# Mutating a minibinder against a RinA family phage regulator

The target was a RinA family phage transcriptional regulator from Caldicellulosiruptor, possibly a single domain of it.

Target sequence: MSMLDSNIFRAIEKVLYHYFDIKRELKDKEEEIMNSHKNELRINITNVGFYSDPTASTAIKLCSEELELMRKWIQIVDLARAKFKDTGKERLLEMKYFEELAIEYICSKLHIERRTFYHWRDDIVVYIANLAAKYGLYDPENNKIEIPAFLTAKSLKKCGTKKNK

Starting binder: DLERLEEINEELLDLYARLNQVIDQFRRIADRNGSEEAERIAERLEEQKERVLQLIFRVLILIRREARRERERNQ

Predicted complex (target, then binder):
Amino acid sequence: MSMLDSNIFRAIEKVLYHYFDIKRELKDKEEEIMNSHKNELRINITNVGFYSDPTASTAIKLCSEELELMRKWIQIVDLARAKFKDTGKERLLEMKYFEELAIEYICSKLHIERRTFYHWRDDIVVYIANLAAKYGLYDPENNKIEIPAFLTAKSLKKCGTKKNK
Amino acid sequence: DLERLEEINEELLDLYARLNQVIDQFRRIADRNGSEEAERIAERLEEQKERVLQLIFRVLILIRREARRERERNQ
């Protein structure tokens, strides 16, 4: 394997492009769970004979594998940003993935050639792949990577959002 | 041991980044001066970079195996 597999590379780039969407999705789901907890407390006061514990149930939901996956990806991206802090690579990461600016514009603003742009991009993505492997999200032996479910093609079609499949 | 493997892994990531930087420097020299020797050096460094990337993935596999073993021992 001379290069990171293209499907892994693309998955990591998708996480980078959607970093703020992941943060928003996590916050929204945590708030939804906490609002449900308040309702379950009210219901459990009136339900004799239930074995459920709404506080324990809420804690389990907040620690779900999908929420932990989102927390891990946010942490991985933040660690990569810290690694490259105060360098042109940090600026490239922000301009390419957060601001979604054109490659030609980024190269002009950072005063780099296209060759350097791709090397810096590769440095960033390889570093993130390494972190993802350490967090158990990327399995290099089996060439498998876990990303938040809402970023898959099946999950990008949300209520009120019209995207062609 | 896991801590030592992680140290090796970080050193390899740093080496990968430094190789990219040096390759860029030689490519710029080749472009500026028309130097075939600088271009050949850059190509040799590209080959070494690919080997370093292979080592990174091999060490990652070892890290994941060792982390799995530690989890099983702690259960």
């Amino acid at each position: 394997m001379s290069m990171l597999d293209s499907n892994i590379f693309r998955a990591i780039e998708k996480v980078l492009y959607h970093y703020f969407d992941i943060k928003r999705e996590l916050k929204d789901k945590e708030e939804e769970i906490m609002n449900s907890h308040k309702n379950e407390l009210r219901i459990n006061i009136t339900n004799v004979g239930f074995y459920s514990d709404p506080t324990a149930s809420t804690a389990i939901k907040l620690c779900s594998e999908e929420l932990e996956l989102m927390r891990k990806w946010i942490q991985i991206v933040d660690l990569a940003r810290a690694k490259f802090k105060d360098t042109g690579k940090e600026r490239l990461l922000e301009m390419k993935y957060f601001e979604e600016l054109a490659i030609e514009y980024i190269c002009s603003k950072l005063h780099i050639e296209r060759r350097t742009f791709y090397h810096w991009r590769d440095d960033i993505v390889v570093y993130i792949a390494n972190l993802a492997a350490k967090y158990g999200l990327y399995d290099p032996e089996n060439n498998k990577i876990e990303i938040p479910a809402f970023l898959t093609a099946k999950s990008l079609k949300k209520c009120g959002t019209k995207k062609n499949k | 041991d896991l801590e030592r493997l992680e140290e090796i892994n970080e050193e390899l990531l740093d080496l990968y980044a430094r190789l990219n930087q040096v390759i860029d420097q030689f490519r710029r020299i080749a472009d500026r001066n028309g130097s075939e020797e600088a271009e050949r050096i850059a190509e040799r460094l590209e080959e070494q970079k690919e080997r370093v990337l292979q080592l990174i993935f091999r060490v990652l596999i070892l890290i994941r195996r060792e982390a799995r073993r530690e989890r099983e021992r702690n259960q």

The structures and binding effects below may be plausible, but all were computed and none measured.

## 1. Positions 17, 23 and 27

With phenylalanine in place of Ala17, serine in place of Ile23 and threonine in place of Arg27, all on the binder's first helix, predicted binding improved greatly. Alanine had hardly reached the target, whereas Phe17 lay against its Phe84, Asp123 and Tyr127, plausibly filling an aromatic patch. Thr27 kept contact with target Arg115 without arginine's like charge, and position 23 still only grazed target His119. The credit could not be divided, and all three mutations were carried forward as the current lead.

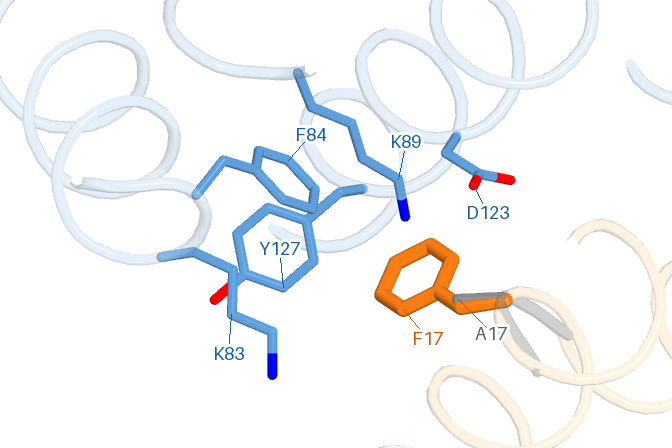
Phenylalanine (orange) in place of Ala17 (gray), with target residues including Phe84, Asp123 and Tyr127 in blue. Dashes in these pictures mark polar contacts in a single prediction; only those that persist from model to model count as bonds in the text.

## 2. Positions 23, 64 and 68

The variant with lysine in place of Ser23, lysine in place of Arg64 and tyrosine in place of Arg68 showed a large loss of predicted affinity. Lys23 hydrogen-bonded to target His119, while binder Glu46 stopped doing so. On the second helix, Lys64 gave up arginine's hydrogen bonds to the target backbone at Ala133 and Tyr138. Position 68 made no lasting contact either way. The current lead stayed.

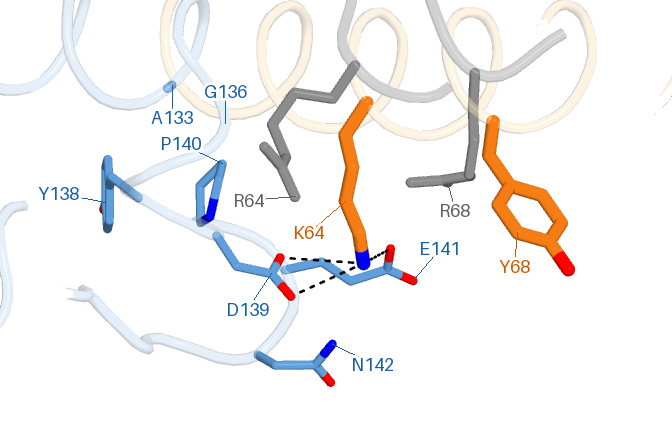
Lysine in place of Arg64 and tyrosine in place of Arg68, with target Ala133 and Tyr138 to Asn142.

## 3. Positions 9, 24 and 65

Given isoleucine in place of Asn9, glutamate in place of Asp24 and glutamine in place of Arg65, the binder was expected to bind far worse. Ile9 could not replace asparagine's hydrogen bonds to target Asn130 and Lys134. The longer Glu24 held target Thr116 but lost His119, and neutral Gln65 forfeited the salt bridge to target Glu141. Any of these polar losses could have mattered, and none of the mutations was kept.

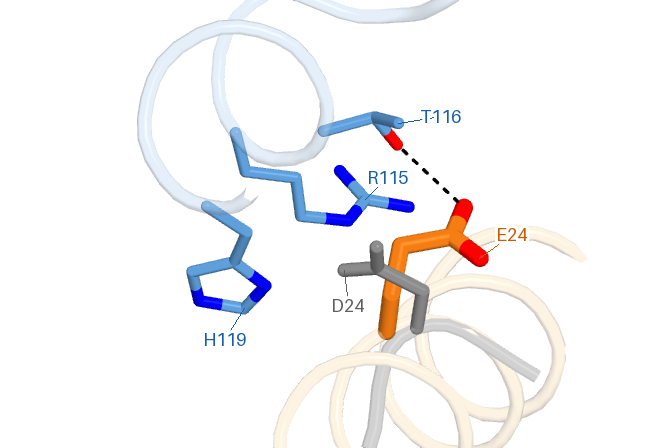
Glutamate in place of Asp24, with target Arg115, Thr116 and His119.

## 4. Positions 16 and 17

After asparagine went in place of Tyr16 and tryptophan in place of Phe17, predicted binding fell. Tyrosine had rested on target Asp123 and Val126, but the smaller asparagine only brushed Asp123. Trp17 retained phenylalanine's partners and added target Lys83. That made the lost Tyr16 packing a suspect, though an unproven one. Both mutations were dropped.

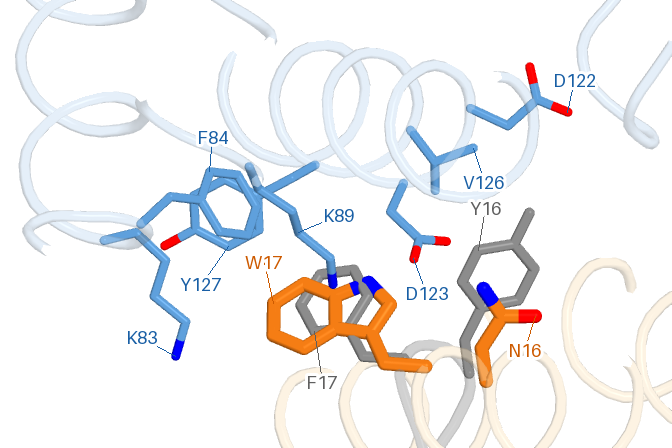
Asparagine in place of Tyr16 and tryptophan in place of Phe17, with target Phe84, Asp123, Val126 and Tyr127.

## 5. Positions 53 and 56

Isoleucine in place of Leu53, with asparagine in place of Ile56, left predicted affinity about level. On the second helix, Ile53 kept target Val126 and added Met3, while Asn56 gained a hydrogen bond to target Asn130. Binder Asn9 lost its bond to target Lys134, perhaps offsetting those gains. The current lead was unchanged.

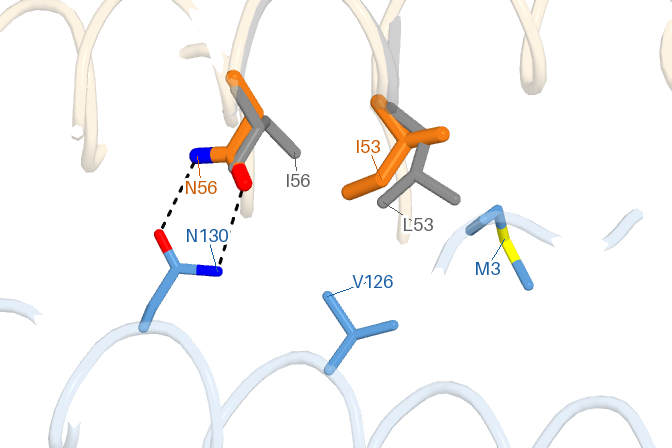
Isoleucine in place of Leu53 and asparagine in place of Ile56, with target Met3, Val126 and Asn130.

## 6. Position 17

With tyrosine in place of Phe17, the binder was predicted to bind much worse. The ring still met target Asp123 and Tyr127 but left Phe84, and binder Glu10 lost its salt bridge to target Lys83. Since only a hydroxyl had been added, this pocket probably disfavored a polar group at the ring's tip. Phe17 stayed.

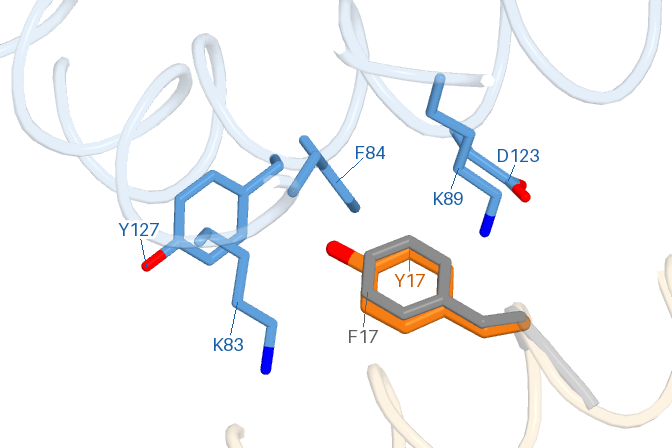
Tyrosine in place of Phe17, with target Phe84, Asp123 and Tyr127.

## 7. Position 58

After glutamate went in place of Arg58, predicted binding was essentially unchanged. Neither side chain at this second-helix position made sustained contact with the target, which likely explained why reversing the charge did so little. The mutation was not adopted.

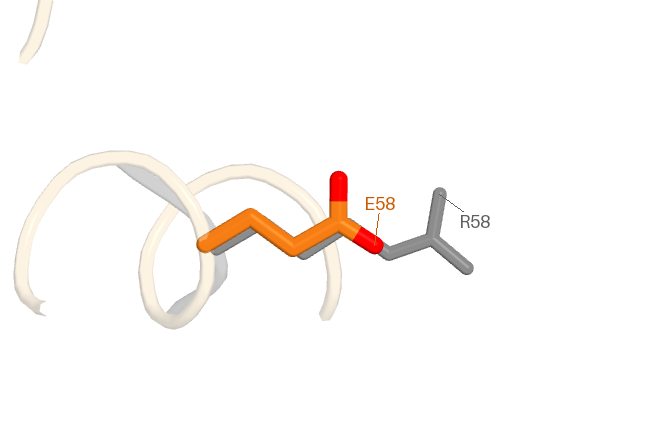
Glutamate in place of Arg58, with no target residue near enough to draw.

## 8. Position 64

The variant with only lysine in place of Arg64 came out about even in predicted affinity. Arginine had hydrogen-bonded to the target backbone at Ala133 and Tyr138 and leaned on Ala133, Asp139 and Pro140, while lysine held none of these. The contacts did not explain this tolerance, but the result suggested that Lys64 alone had not caused variant 2's loss. Arg64 was retained.

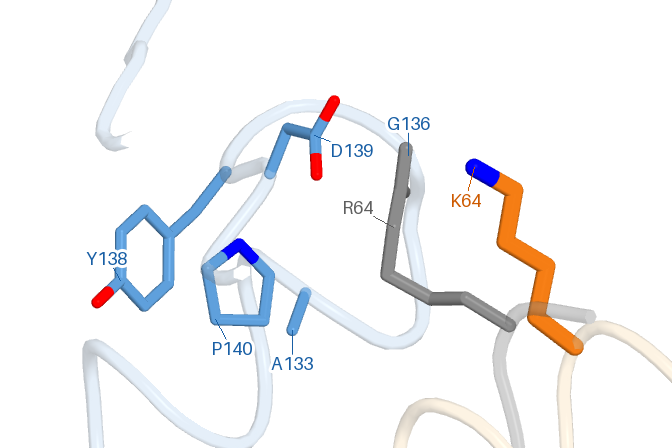
Lysine in place of Arg64, with target Ala133, Tyr138, Asp139 and Pro140.

## 9. Position 57

Given threonine in place of Phe57, the binder was expected to bind better. The ring had pressed on target Met3 and Leu4, whereas threonine only skimmed the target's N-terminus and Pro140. Nearby on the second helix, Leu53 gained target Leu4 and Ile56 gained Met3, so removing bulk may have let that end of the target settle closer. Although binder Glu10 and Asp14 lost their salt bridges to target Lys83, this variant became the current lead.

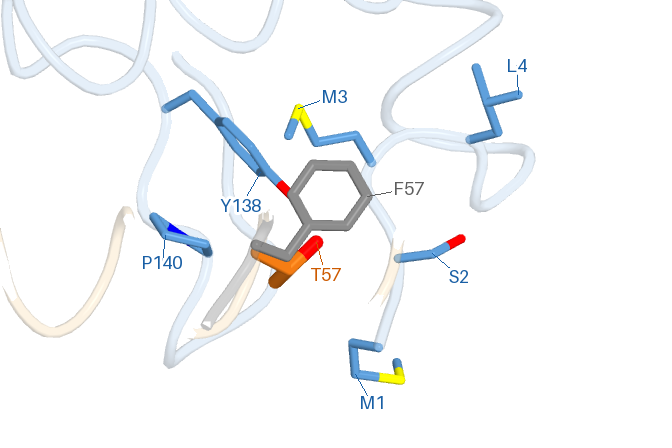
Threonine in place of Phe57, with target Met1 to Leu4, Tyr138 and Pro140.

## 10. Positions 24 and 53

With glutamine in place of Asp24 and isoleucine in place of Leu53, predicted binding declined. Gln24 shifted onto target Trp120, abandoning aspartate's hydrogen bonds to Thr116 and His119. Ile53 kept target Leu4 and Val126 but lost Ser2 and Met3. Isoleucine had been tolerated in variant 5, before Thr57, which tentatively pointed to position 24. Neither mutation was kept.

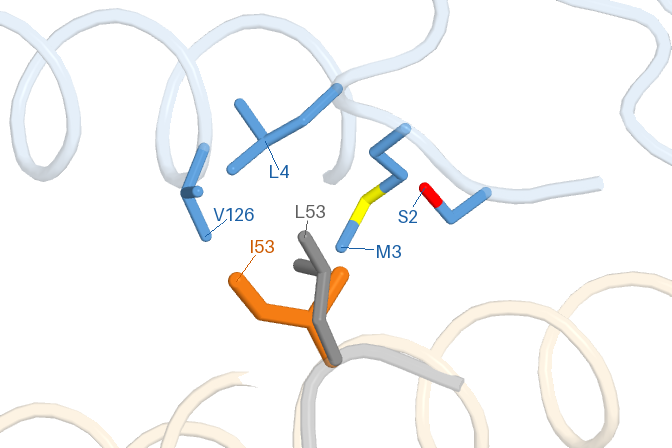
Isoleucine in place of Leu53, with target Ser2, Met3, Leu4 and Val126.

## 11. Positions 23 and 53

Glutamate in place of Ser23, with methionine in place of Leu53, brought a large loss of predicted affinity. Glu23 stayed at the fringe of target His119, and Met53 kept most of leucine's partners. Elsewhere, binder Glu46 lost its hydrogen bond to His119, as in variant 2, and Ile56 left target Met3. Salt bridges to target Lys83 returned while one to Lys134 broke. No single cause stood out, and the current lead remained.

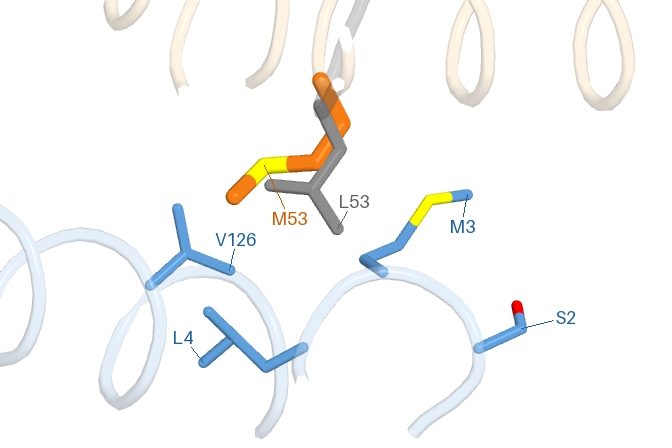
Methionine in place of Leu53, with target Ser2, Met3, Leu4 and Val126.

## 12. Position 20

Given arginine in place of Asn20, the binder was expected to bind far worse. Midway along the first helix, asparagine had sat against target His119 and hydrogen-bonded to Asp123. Arginine formed a salt bridge with Asp123 and a hydrogen bond with His119, but binder Asp24 lost its bonds to target Thr116 and His119. The long side chain apparently disrupted its neighbor, so Asn20 stayed.

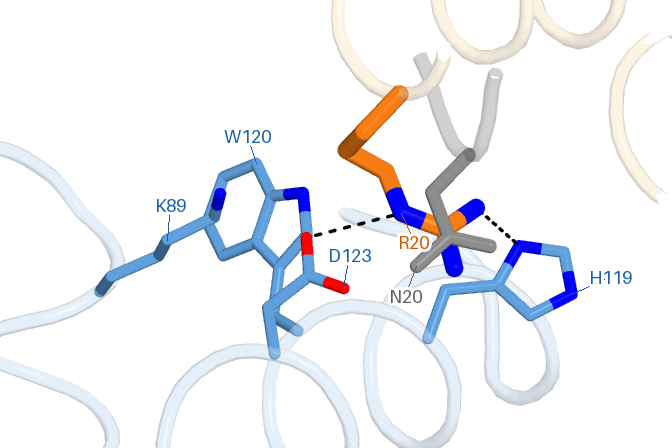
Arginine in place of Asn20, with target His119, Trp120 and Asp123.

## 13. Positions 14 and 60

After glutamate went in place of Asp14 and valine in place of Leu60, predicted binding improved. On the first helix, the longer Glu14 formed a salt bridge with target Lys83, which aspartate had scarcely reached. On the second, Val60 released target Asn130 but kept Met3, Ala133 and Lys134. Binder Glu6 replaced Glu10 as Lys134's salt-bridge partner, and Ile63 also came against that lysine. Either mutation could have helped, and both entered the current lead.

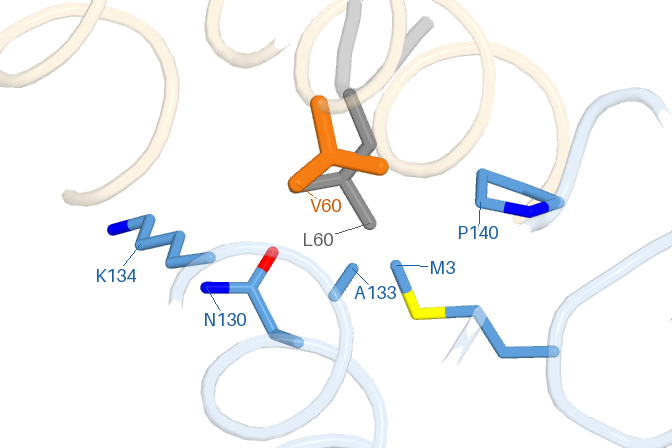
Valine in place of Leu60, with target Met3, Asn130, Ala133 and Lys134.

## 14. Position 20

The variant with aspartate in place of Asn20 suffered a large drop in predicted affinity. A hydrogen bond to target Asp123 gave way to a close approach of negative charges, and binder Asp24 again lost its bond to target His119. Together with variant 12, this suggested that the site suited a compact, neutral hydrogen-bond donor. Asn20 was kept.

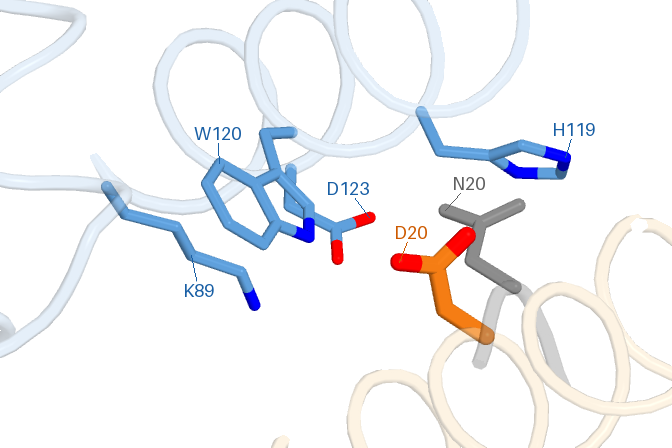
Aspartate in place of Asn20, with target His119, Trp120 and Asp123.

## 15. Positions 49 and 60

With glycine in place of Lys49 and alanine in place of Val60, the binder was predicted to bind about as before. Lys49, on the second helix, had only grazed target His119. Ala60 loosened valine's hold on target Met3, Ala133 and Lys134, but binder Thr57 gained contact with target Ser2 and a hydrogen bond to the Met3 backbone, possibly compensating. The current lead stood.

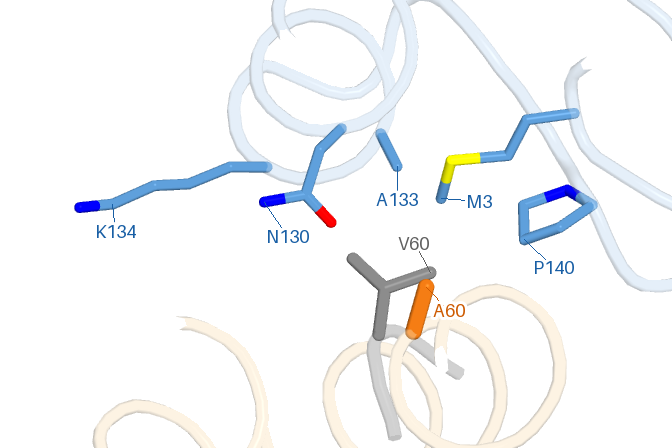
Alanine in place of Val60, with target Met3, Asn130, Ala133 and Lys134.

## 16. Positions 53 and 64

After threonine went in place of Leu53 and tryptophan in place of Arg64, predicted binding fell sharply. Thr53 touched target Met3 but lost Ser2, Leu4 and Val126. Trp64 lay along target Ala133 and Tyr138 to Pro140, without arginine's backbone hydrogen bonds or its salt bridge to Asp139. Losing arginine's contacts had been tolerated in variant 8, so lost hydrophobic packing at 53 or added bulk at 64 seemed likelier causes. Both mutations were discarded.

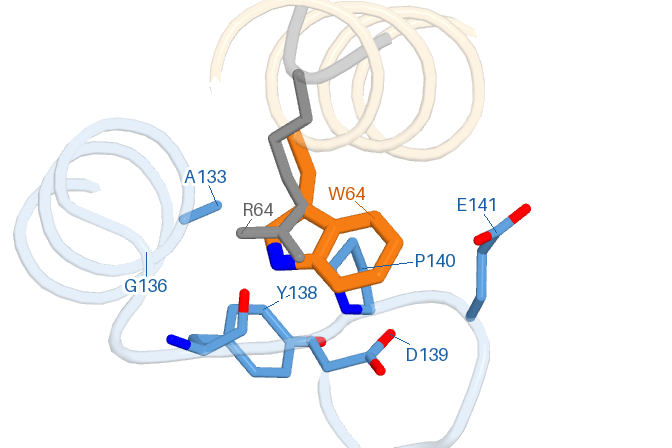
Tryptophan in place of Arg64, with target Ala133, Tyr138, Asp139 and Pro140.

## 17. Positions 16 and 53

Histidine in place of Tyr16, with phenylalanine in place of Leu53, produced a loss of predicted affinity. His16 traded target Asp123 and Val126 for Met3. Phe53 kept target Leu4 and Val126 and also met Met3, which binder Ile56 then lost. The result echoed variant 4's loss of Tyr16 packing, though again a second mutation clouded the cause. The current lead stayed.

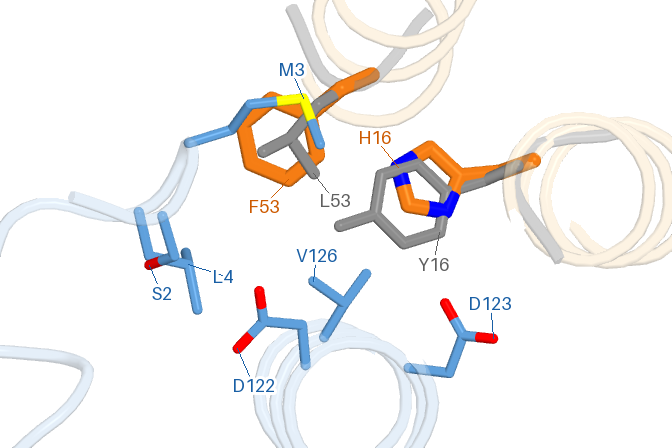
Histidine in place of Tyr16 and phenylalanine in place of Leu53, with target Met3, Leu4, Asp123 and Val126.

## 18. Position 27

Given arginine in place of Thr27, the binder was expected to bind much the same. Both residues lay against target Arg115, and restoring the like charge had little effect. Variant 1's gain therefore probably owed more to its other mutations. Thr27 remained.

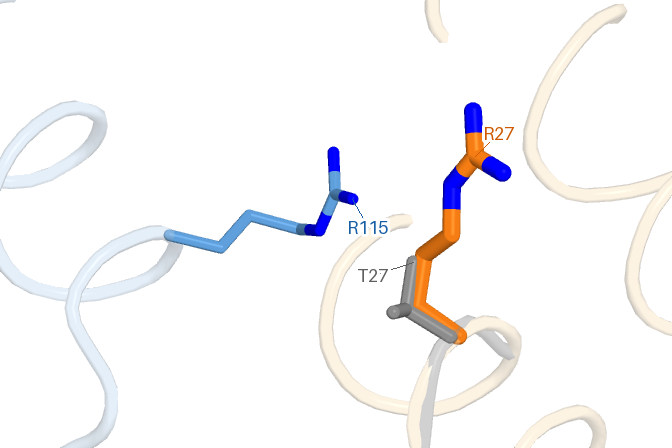
Arginine in place of Thr27, with target Arg115.

## 19. Position 31

With asparagine in place of Asp31, predicted binding barely moved. The mutation removed a negative charge near target Glu113 and formed no lasting contact. Repulsion at this end of the first helix seemed to cost little, and Asp31 was kept.

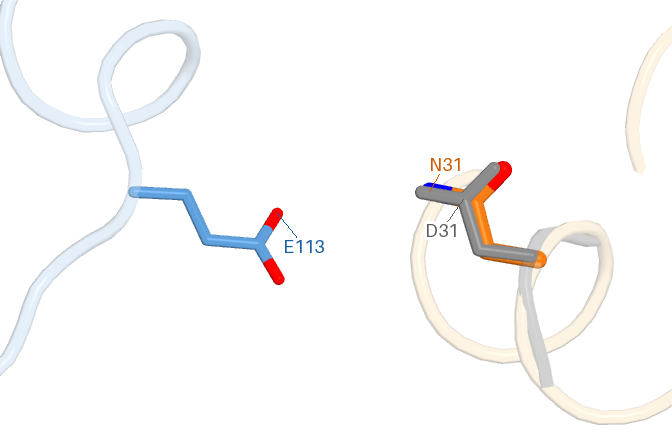
Asparagine in place of Asp31, with target Glu113.

## What this target wanted from a binder

The best design was variant 13, predicted to bind far better than the start, with a confidently modelled interface. It carried Glu14, Phe17, Ser23, Thr27, Thr57 and Val60.

Final binder: DLERLEEINEELLELYFRLNQVSDQFTRIADRNGSEEAERIAERLEEQKERVLQLITRVVILIRREARRERERNQ

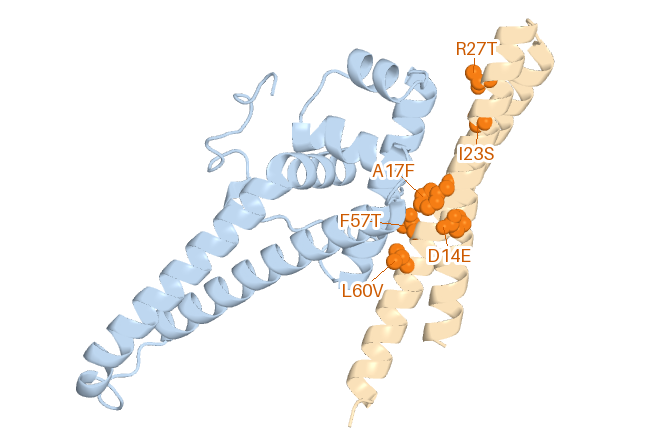
The final complex, with the target in pale blue, the binder in pale orange and the side chains that differ from the start as orange spheres.

On the binder's first helix, the predictions most clearly favored phenylalanine at 17, against target Phe84 and Tyr127, and neutral asparagine at 20, beside target His119 and Asp123. Evidence from combined mutations also supported tyrosine at 16 over target Val126, a short acid at 24 for target Thr116 and His119, and a longer acid at 14 for target Lys83.

On the second helix, they favored an aliphatic residue such as leucine at 53, near target Leu4 and Val126, and the smaller threonine over phenylalanine at 57. A small hydrophobic residue sufficed at 60. Asn9 and Arg65 supplied polar contacts but were never tested alone, while positions 27, 31, 58 and 64 each tolerated a substitution.

The predictions argued against tyrosine at 17 and against either charge tried at 20. Less certainly, they disfavored long charged residues at 23, longer side chains at 24, and any new contact gained at the expense of the hydrogen bonds around target His119.